User: How can a small helical binder grip a surface where oily patches lie among charges of both signs? The target is a DUF4065 domain-containing protein from Halobacteria.

Target: MHKRLIPLTLAFVGDENPIDGRTRLQKMVFVVQQELVNSGHLNENQLYEFFAYDYGPFSKELAEDIDQMIEARLLDEEEVEYDDDGNIKYLYNLEPDGRELVEQELTAKDVEKVVEKATQIKERFNGDLSLPEVIDEVYAEYPEYAENSVY

Starting binder: GFKEMKKIINNLADFIKKTKKILDSENPEDREFKIIVTRFLIKRIKEVLKLIKEEIKKSKGFEKEYYINSYDFFKKKLKKNKKLLKELEAQ

The two are predicted to dock like this:
Amino acid sequence: MHKRLIPLTLAFVGDENPIDGRTRLQKMVFVVQQELVNSGHLNENQLYEFFAYDYGPFSKELAEDIDQMIEARLLDEEEVEYDDDGNIKYLYNLEPDGRELVEQELTAKDVEKVVEKATQIKERFNGDLSLPEVIDEVYAEYPEYAENSVY
Amino acid sequence: GFKEMKKIINNLADFIKKTKKILDSENPEDREFKIIVTRFLIKRIKEVLKLIKEEIKKSKGFEKEYYINSYDFFKKKLKKNKKLLKELEAQ
């Protein structure tokens, strides 16, 4: 399984649940990847490399892959103005072609665990938790990634 | 109808264009993802070619010319993507 399927599957799961921002996306991909490696469901050659940055684990390669998948019309990045001061947030969803591509790939037997983990993590981290609460939970489970935190 | 088919044709042509950077990647780590995208493109192109072929049978005049030109365009794209997939799978 290619690592780009992790963020695409996270965008796929849940009904009308766009991913709320790049920081949540980074943390969710990190946790899904960690759990899949620990359970032996990922090839070690297909991992995003995460480093402990100011707000926890971050992968530059993942950020670049997200940009590329948006350019390729697989993933949608929606700019939303959420107050009168012109403050902006970004929502991530699959484009129609991206959804069909993911559906085609998720019919393989060896991806059921990926869908299960993506569903669990998205419900947990893209639901009722605030972003600070998401970061806190990541640090609690992966304390080595808090070593450079300015949070 | 013709308006709806034009939308389908233009949508696929745009998608082929938008995926080009992924398929042109020279990074060996991208091989498996390039295979995924190429297989998906082949499937979509085949589906649209079937629709266009049926419309050619029903159409006349300018609409028929439009469909024939679109059919040729996608046949060429199909051939190119099938060649790419074969090369990727041989690596």

Model: It must cover the patches while pairing the charges. Binder helix 1 lies along target residues Q68 to L74, while helix 2 runs from the target's basic N-terminus to its acidic D97 and E100. All structures and binding changes here are computed, not measured.

User: How does D30H/K43L look for binding?

Model: Very poor: predicted binding collapses, with no reliable pose. In helix 2, D30 forms a salt bridge with target R4, while K43 only grazes target Q104. Losing the carboxylate is the likelier cause.

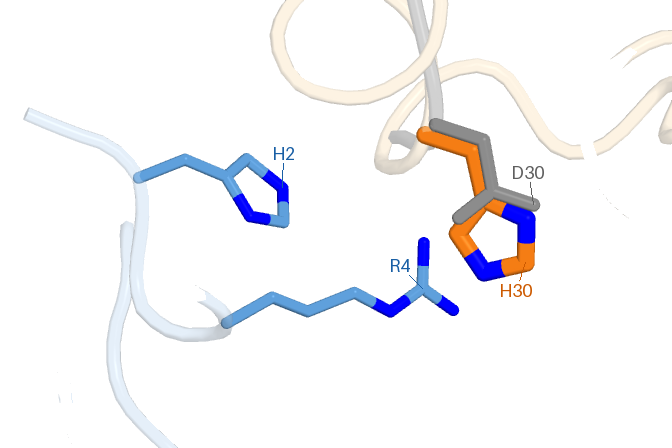
D30H near target H2 and R4, with the old side chain gray, the new one orange and target residues blue. These views use one predicted model apiece and draw its polar contacts as dashes; a bond that most other predictions lack is treated as absent in the text.

User: How would N11E/D14E change the interaction?

Model: It is predicted to weaken it greatly, leaving the pose uncertain. Both helix 1 residues hold target R73, N11 by hydrogen bonds and D14 by a salt bridge. Glutamate suits arginine's charge but may be too long here.

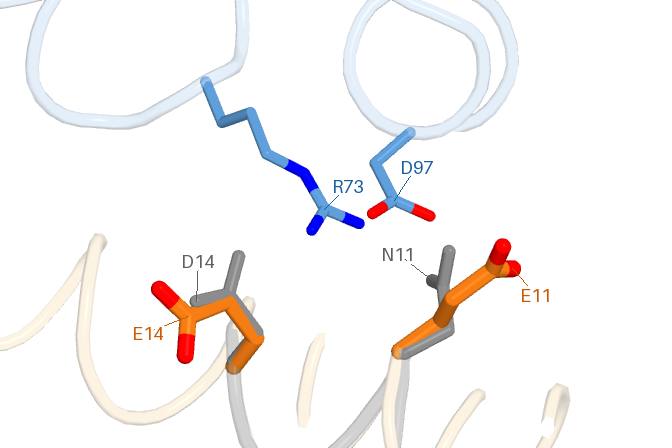
N11E/D14E near target R73 and D97.

User: If I introduce F15L/K79E, does predicted binding go down?

Model: Yes, it is expected to drop. F15 rests against target R73, L74 and D97, whereas leucine reaches only D97. Position 79, in helix 3, makes no lasting contact either way, so the lost ring probably matters more.

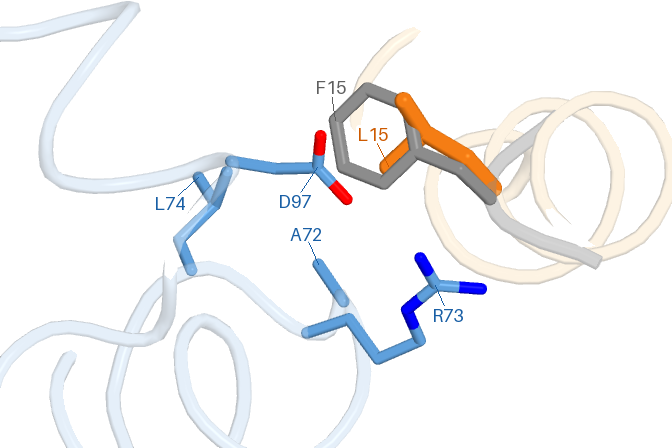
F15L near target A72, R73, L74 and D97.

User: Is D14W/K18M an improvement?

Model: No, a large predicted regression, without a dependable pose. Tryptophan cannot keep D14's salt bridge to target R73, and methionine removes the charge from K18, which lies against target A72 and R73. Either could be responsible.

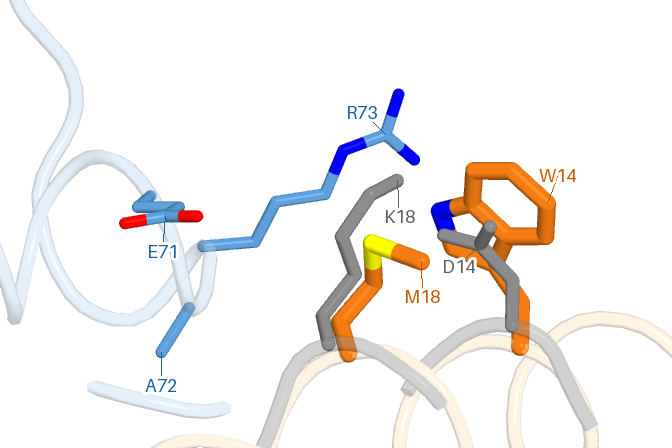
K18M/D14W near target E71, A72 and R73.

User: How does binding shift with D14L/I22V/F33G/F40W?

Model: Sharply downward in the prediction, with no settled pose. D14's bridge goes, I22 shrinks beside target Q68 and A72, and F40 grows against target D97, E100 and L101. Glycine also removes the ring covering target H2, R4, L8 and L74, and tends to destabilize helices.

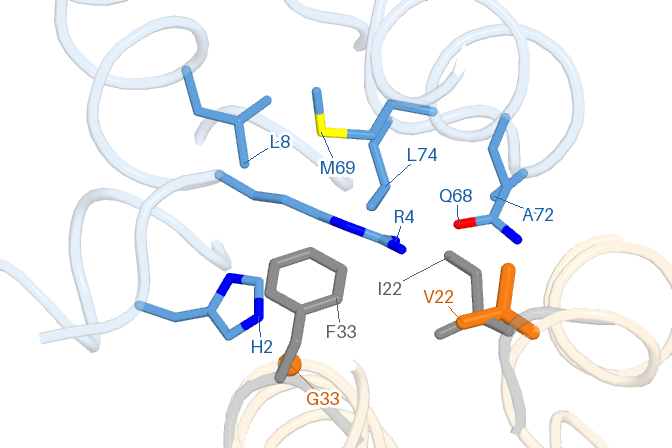
F33G/I22V laid onto the parent's pose, near target H2, R4, L8, Q68, M69, A72 and L74.

User: Should K21I/K77Q bind more tightly or more loosely than the parent?

Model: More tightly, by prediction, so it becomes the parent. K21 forms a salt bridge with target E71; isoleucine gives that up but nestles against Q68, E71 and A72. Broader nonpolar contact plausibly outweighs an exposed ion pair, although K77Q, away from the interface, could contribute.

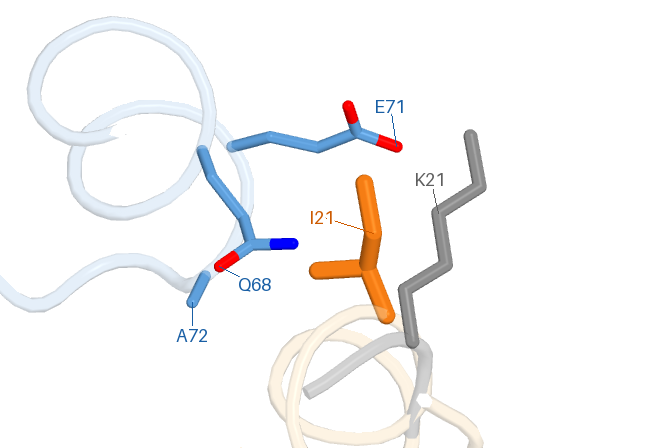
K21I near target Q68, E71 and A72.

User: How does F15H/I21L look?

Model: Poor; modelled binding deteriorates greatly. Leucine keeps isoleucine's partners. Histidine gains hydrogen bonds to target D97 and the A72 backbone but loses L74, suggesting that polar bonds cannot replace phenylalanine's hydrophobic cover.

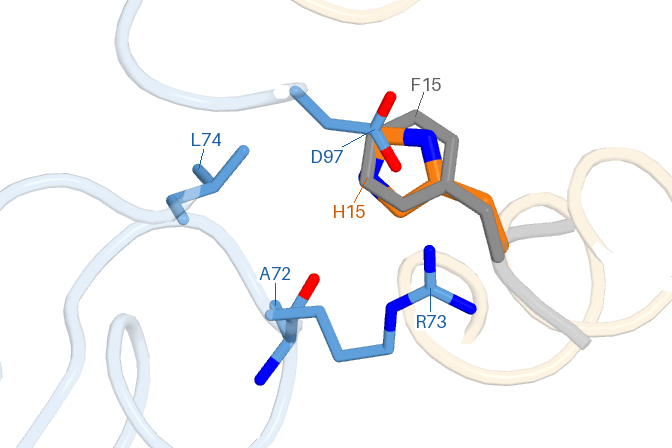
F15H near target A72, R73, L74 and D97.

User: What would F15M/K18P/I36L/R39Q do to the interaction?

Model: Weaken it severely, the prediction says, with no trustworthy pose. F15's ring goes, and proline at 18 probably distorts helix 1. I36L reshapes the contact with target L101 and E105, while R39 has no steady partner to lose.

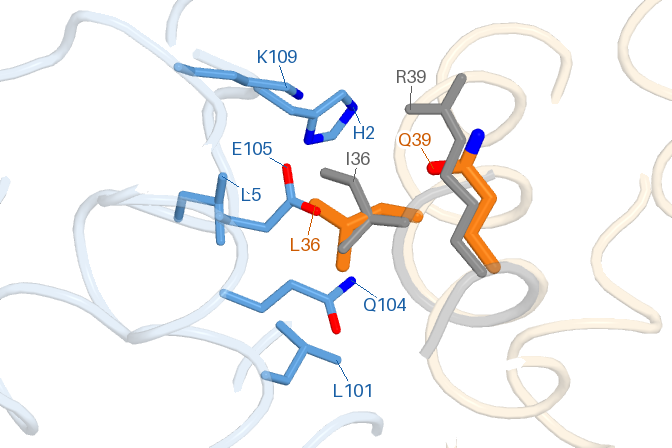
I36L/R39Q near target H2, L5, L101, Q104, E105 and K109.

User: With N11H/E29R/V37Y/K43L, does predicted binding fall?

Model: Yes, it is computed to fall steeply, and the pose is unresolved. E29 pairs with target K3, which arginine could repel despite suiting nearby E61. N11's hydrogen bonds to R73 are also at risk, V37Y adds bulk by target L101, and K43L alters a marginal contact.

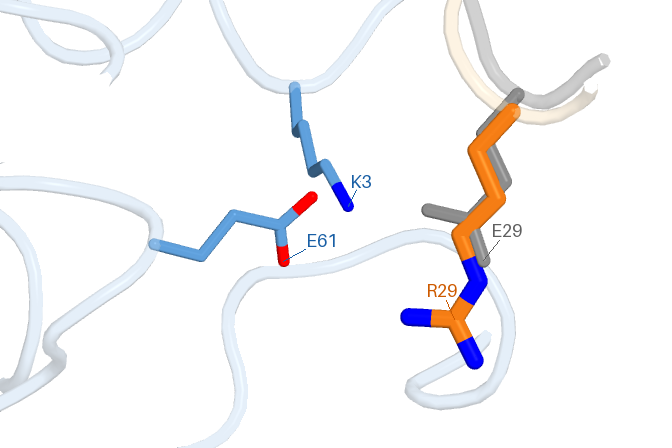
E29R near target K3 and E61.

User: Does D14H/I21E/F33Y/R39S improve on the parent?

Model: No, it is a major predicted setback, lacking a convincing pose. D14's charge disappears, glutamate at 21 would face target E71, and tyrosine adds a hydroxyl near target L8 and L74. Any could hurt; R39 has no regular contact.

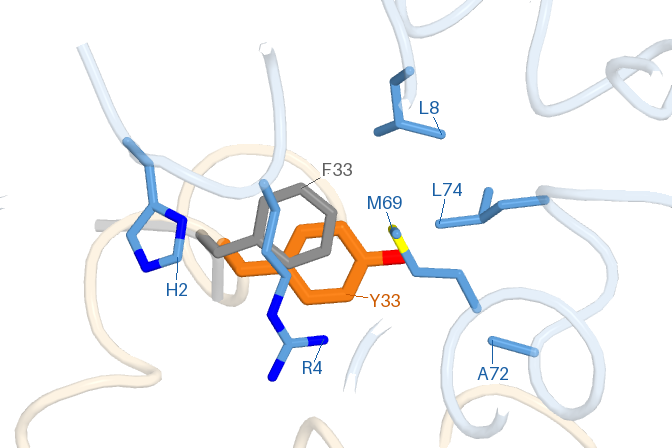
F33Y laid onto the parent's pose, near target H2, R4, L8, M69, A72 and L74.

User: Which way does T19V/I22D move binding?

Model: Far downward, as modelled. Position 19 skims target A72 either way. Aspartate at 22 trades packing on A72 for a salt bridge with target R4 and a hydrogen bond to Q68. These may not repay the cost of stripping water from a carboxylate.

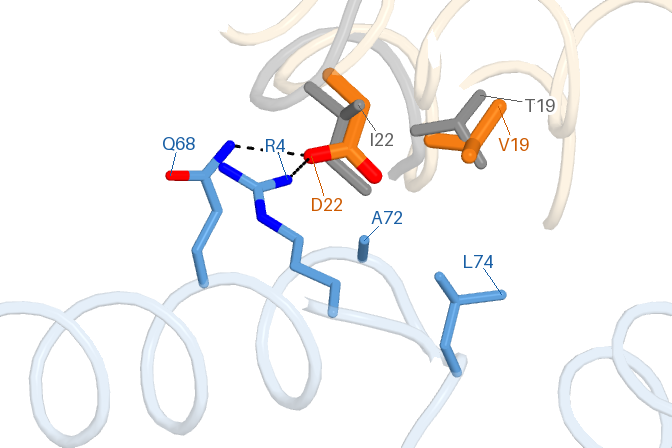
I22D/T19V near target R4, Q68, A72 and L74.

User: Is K17E/T19L/I36A/R44K expected to bind more tightly or more loosely?

Model: The prediction is more tightly, and all four substitutions carry forward. Alanine at 36 keeps target E105 but loses L101, lysine preserves the bridges to target D97 and E100, and F40 gains target Q104. Position 19 still brushes A72, and 17 has no steady partner. The contacts don't clearly explain the gain.

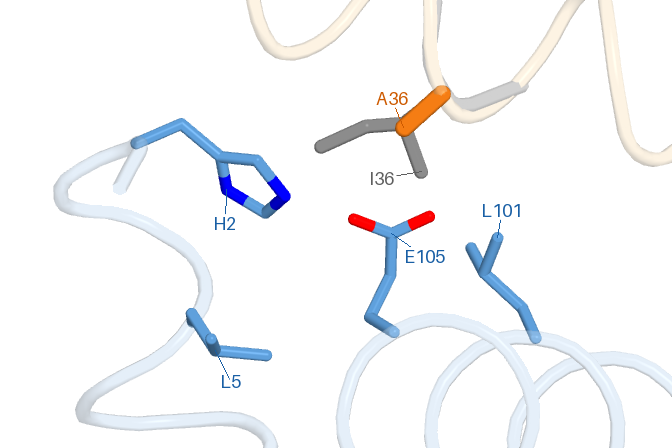
I36A near target H2, L5, L101 and E105.

User: What is the outlook for K7A/N11D/R39K/K43Q?

Model: Promising: predicted binding improves, making this the parent. D11 keeps the backbone hydrogen bond with target R73 and adds a salt bridge, plausibly helping despite nearby target D97. Position 7 stays clear, while 39 and 43 remain peripheral. F33 exchanges target L8 for M69, and F40 loses Q104.

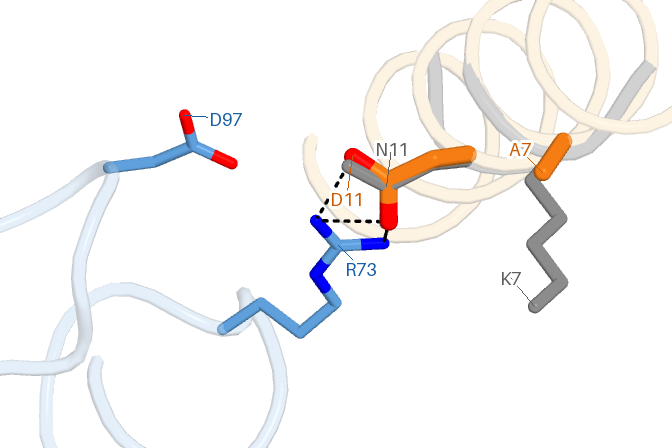
N11D/K7A near target R73 and D97.

User: How would K18S/E32W affect the interaction?

Model: It is expected to weaken it. Tryptophan extends position 32's contact from target H2 to R4, L5 and E105. Serine hydrogen-bonds to the A72 backbone but leaves R73, which also loses D14's bridge and D11's backbone bond. The added packing apparently cannot compensate.

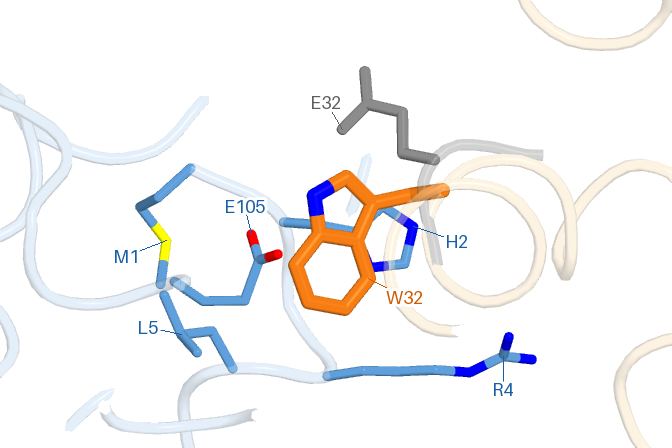
E32W near target M1, H2, R4, L5 and E105.

User: If I make F15R/A36T/Q43Y/K44L, does predicted binding decline?

Model: Yes, heavily, in the model. Arginine at 15 pairs with target D97 but loses L74 and puts positive charge beside R73. Leucine at 44 forfeits the bridges to D97 and E100. These costs seem to outweigh threonine's hydrogen bond to target H2 and tyrosine's contact with E100.

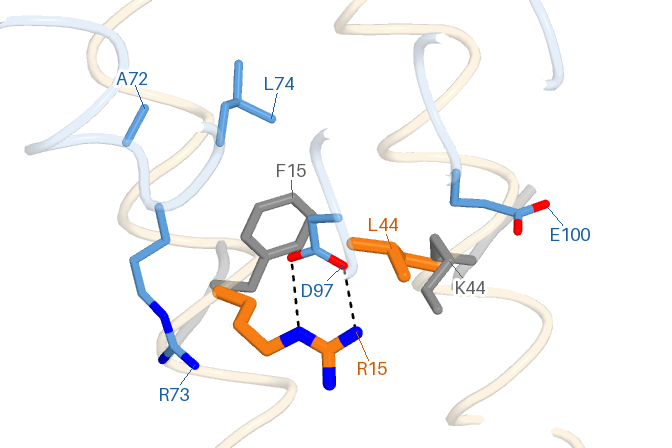
F15R/K44L near target A72, R73, L74, D97 and E100.

User: Is D11T/L19V/A36F/F40I a step forward?

Model: No, a large computed step back, with no credible pose. Threonine removes a charge from beside target R73, and isoleucine replaces the ring over D97, E100 and L101. Phenylalanine may crowd position 36, while L19V trims a light contact.

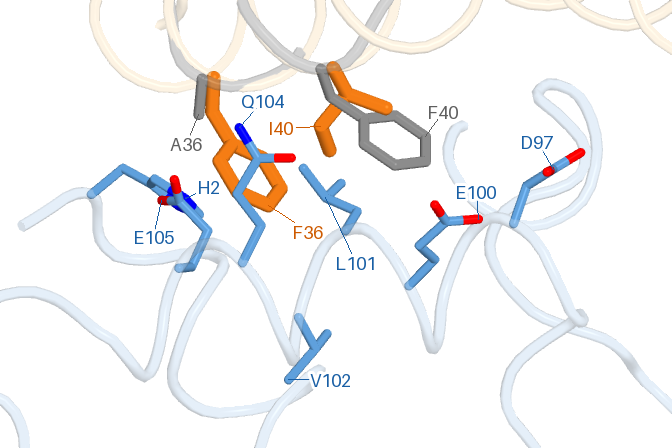
F40I/A36F laid onto the parent's pose, near target H2, D97, E100, L101, V102, Q104 and E105.

User: How does binding shift with F15L/I21P/Q43R/K60S?

Model: Downward, by prediction. Leucine at 15 misses target L74, and proline at 21 keeps only a glancing touch on Q68. Arginine's new bridge to target E100 seemingly cannot offset this. Position 60, in a loop, has no steady contact.

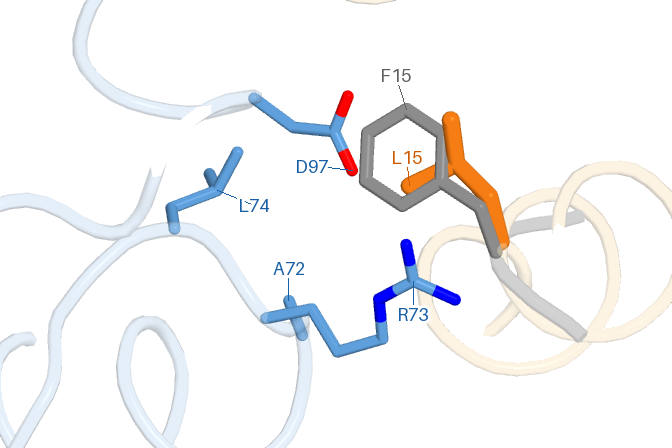
F15L near target A72, R73, L74 and D97.

User: Which design comes out best, and what does this target want?

Model: The one combining K21I/K77Q, K17E/T19L/I36A/R44K and K7A/N11D/R39K/K43Q. It is predicted to bind far better than the start, with a confidently modelled interface.

Final binder: GFKEMKAIINDLADFIEKLKIILDSENPEDREFKIAVTKFLIQKIKEVLKLIKEEIKKSKGFEKEYYINSYDFFKKQLKKNKKLLKELEAQ

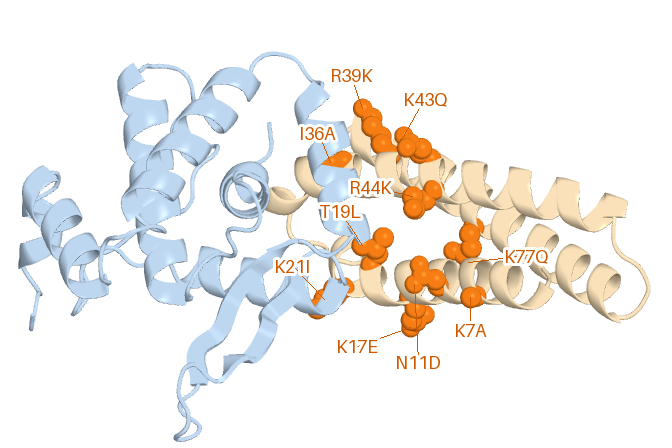
The final complex, with the target pale blue, the binder pale orange and side chains that differ from the start as orange spheres.

Substitutions always come in groups, so individual roles are inferred. On binder helix 1, the predictions favor short acidic residues, D11 and D14, around target R73, with F15 covering R73 and L74, K18 alongside, and I21 and I22 on the patch around A72.

On helix 2, they favor E29 and D30 facing target K3 and R4, F33 against H2, R4 and M69, F40 over L101, and a positive residue at 44 for D97 and E100. Alanine suffices at 36.

They disfavor designs that replace the phenylalanines or D14, put proline in helix 1 or acids at 21 and 22, or give up established packing for extra polar bonds.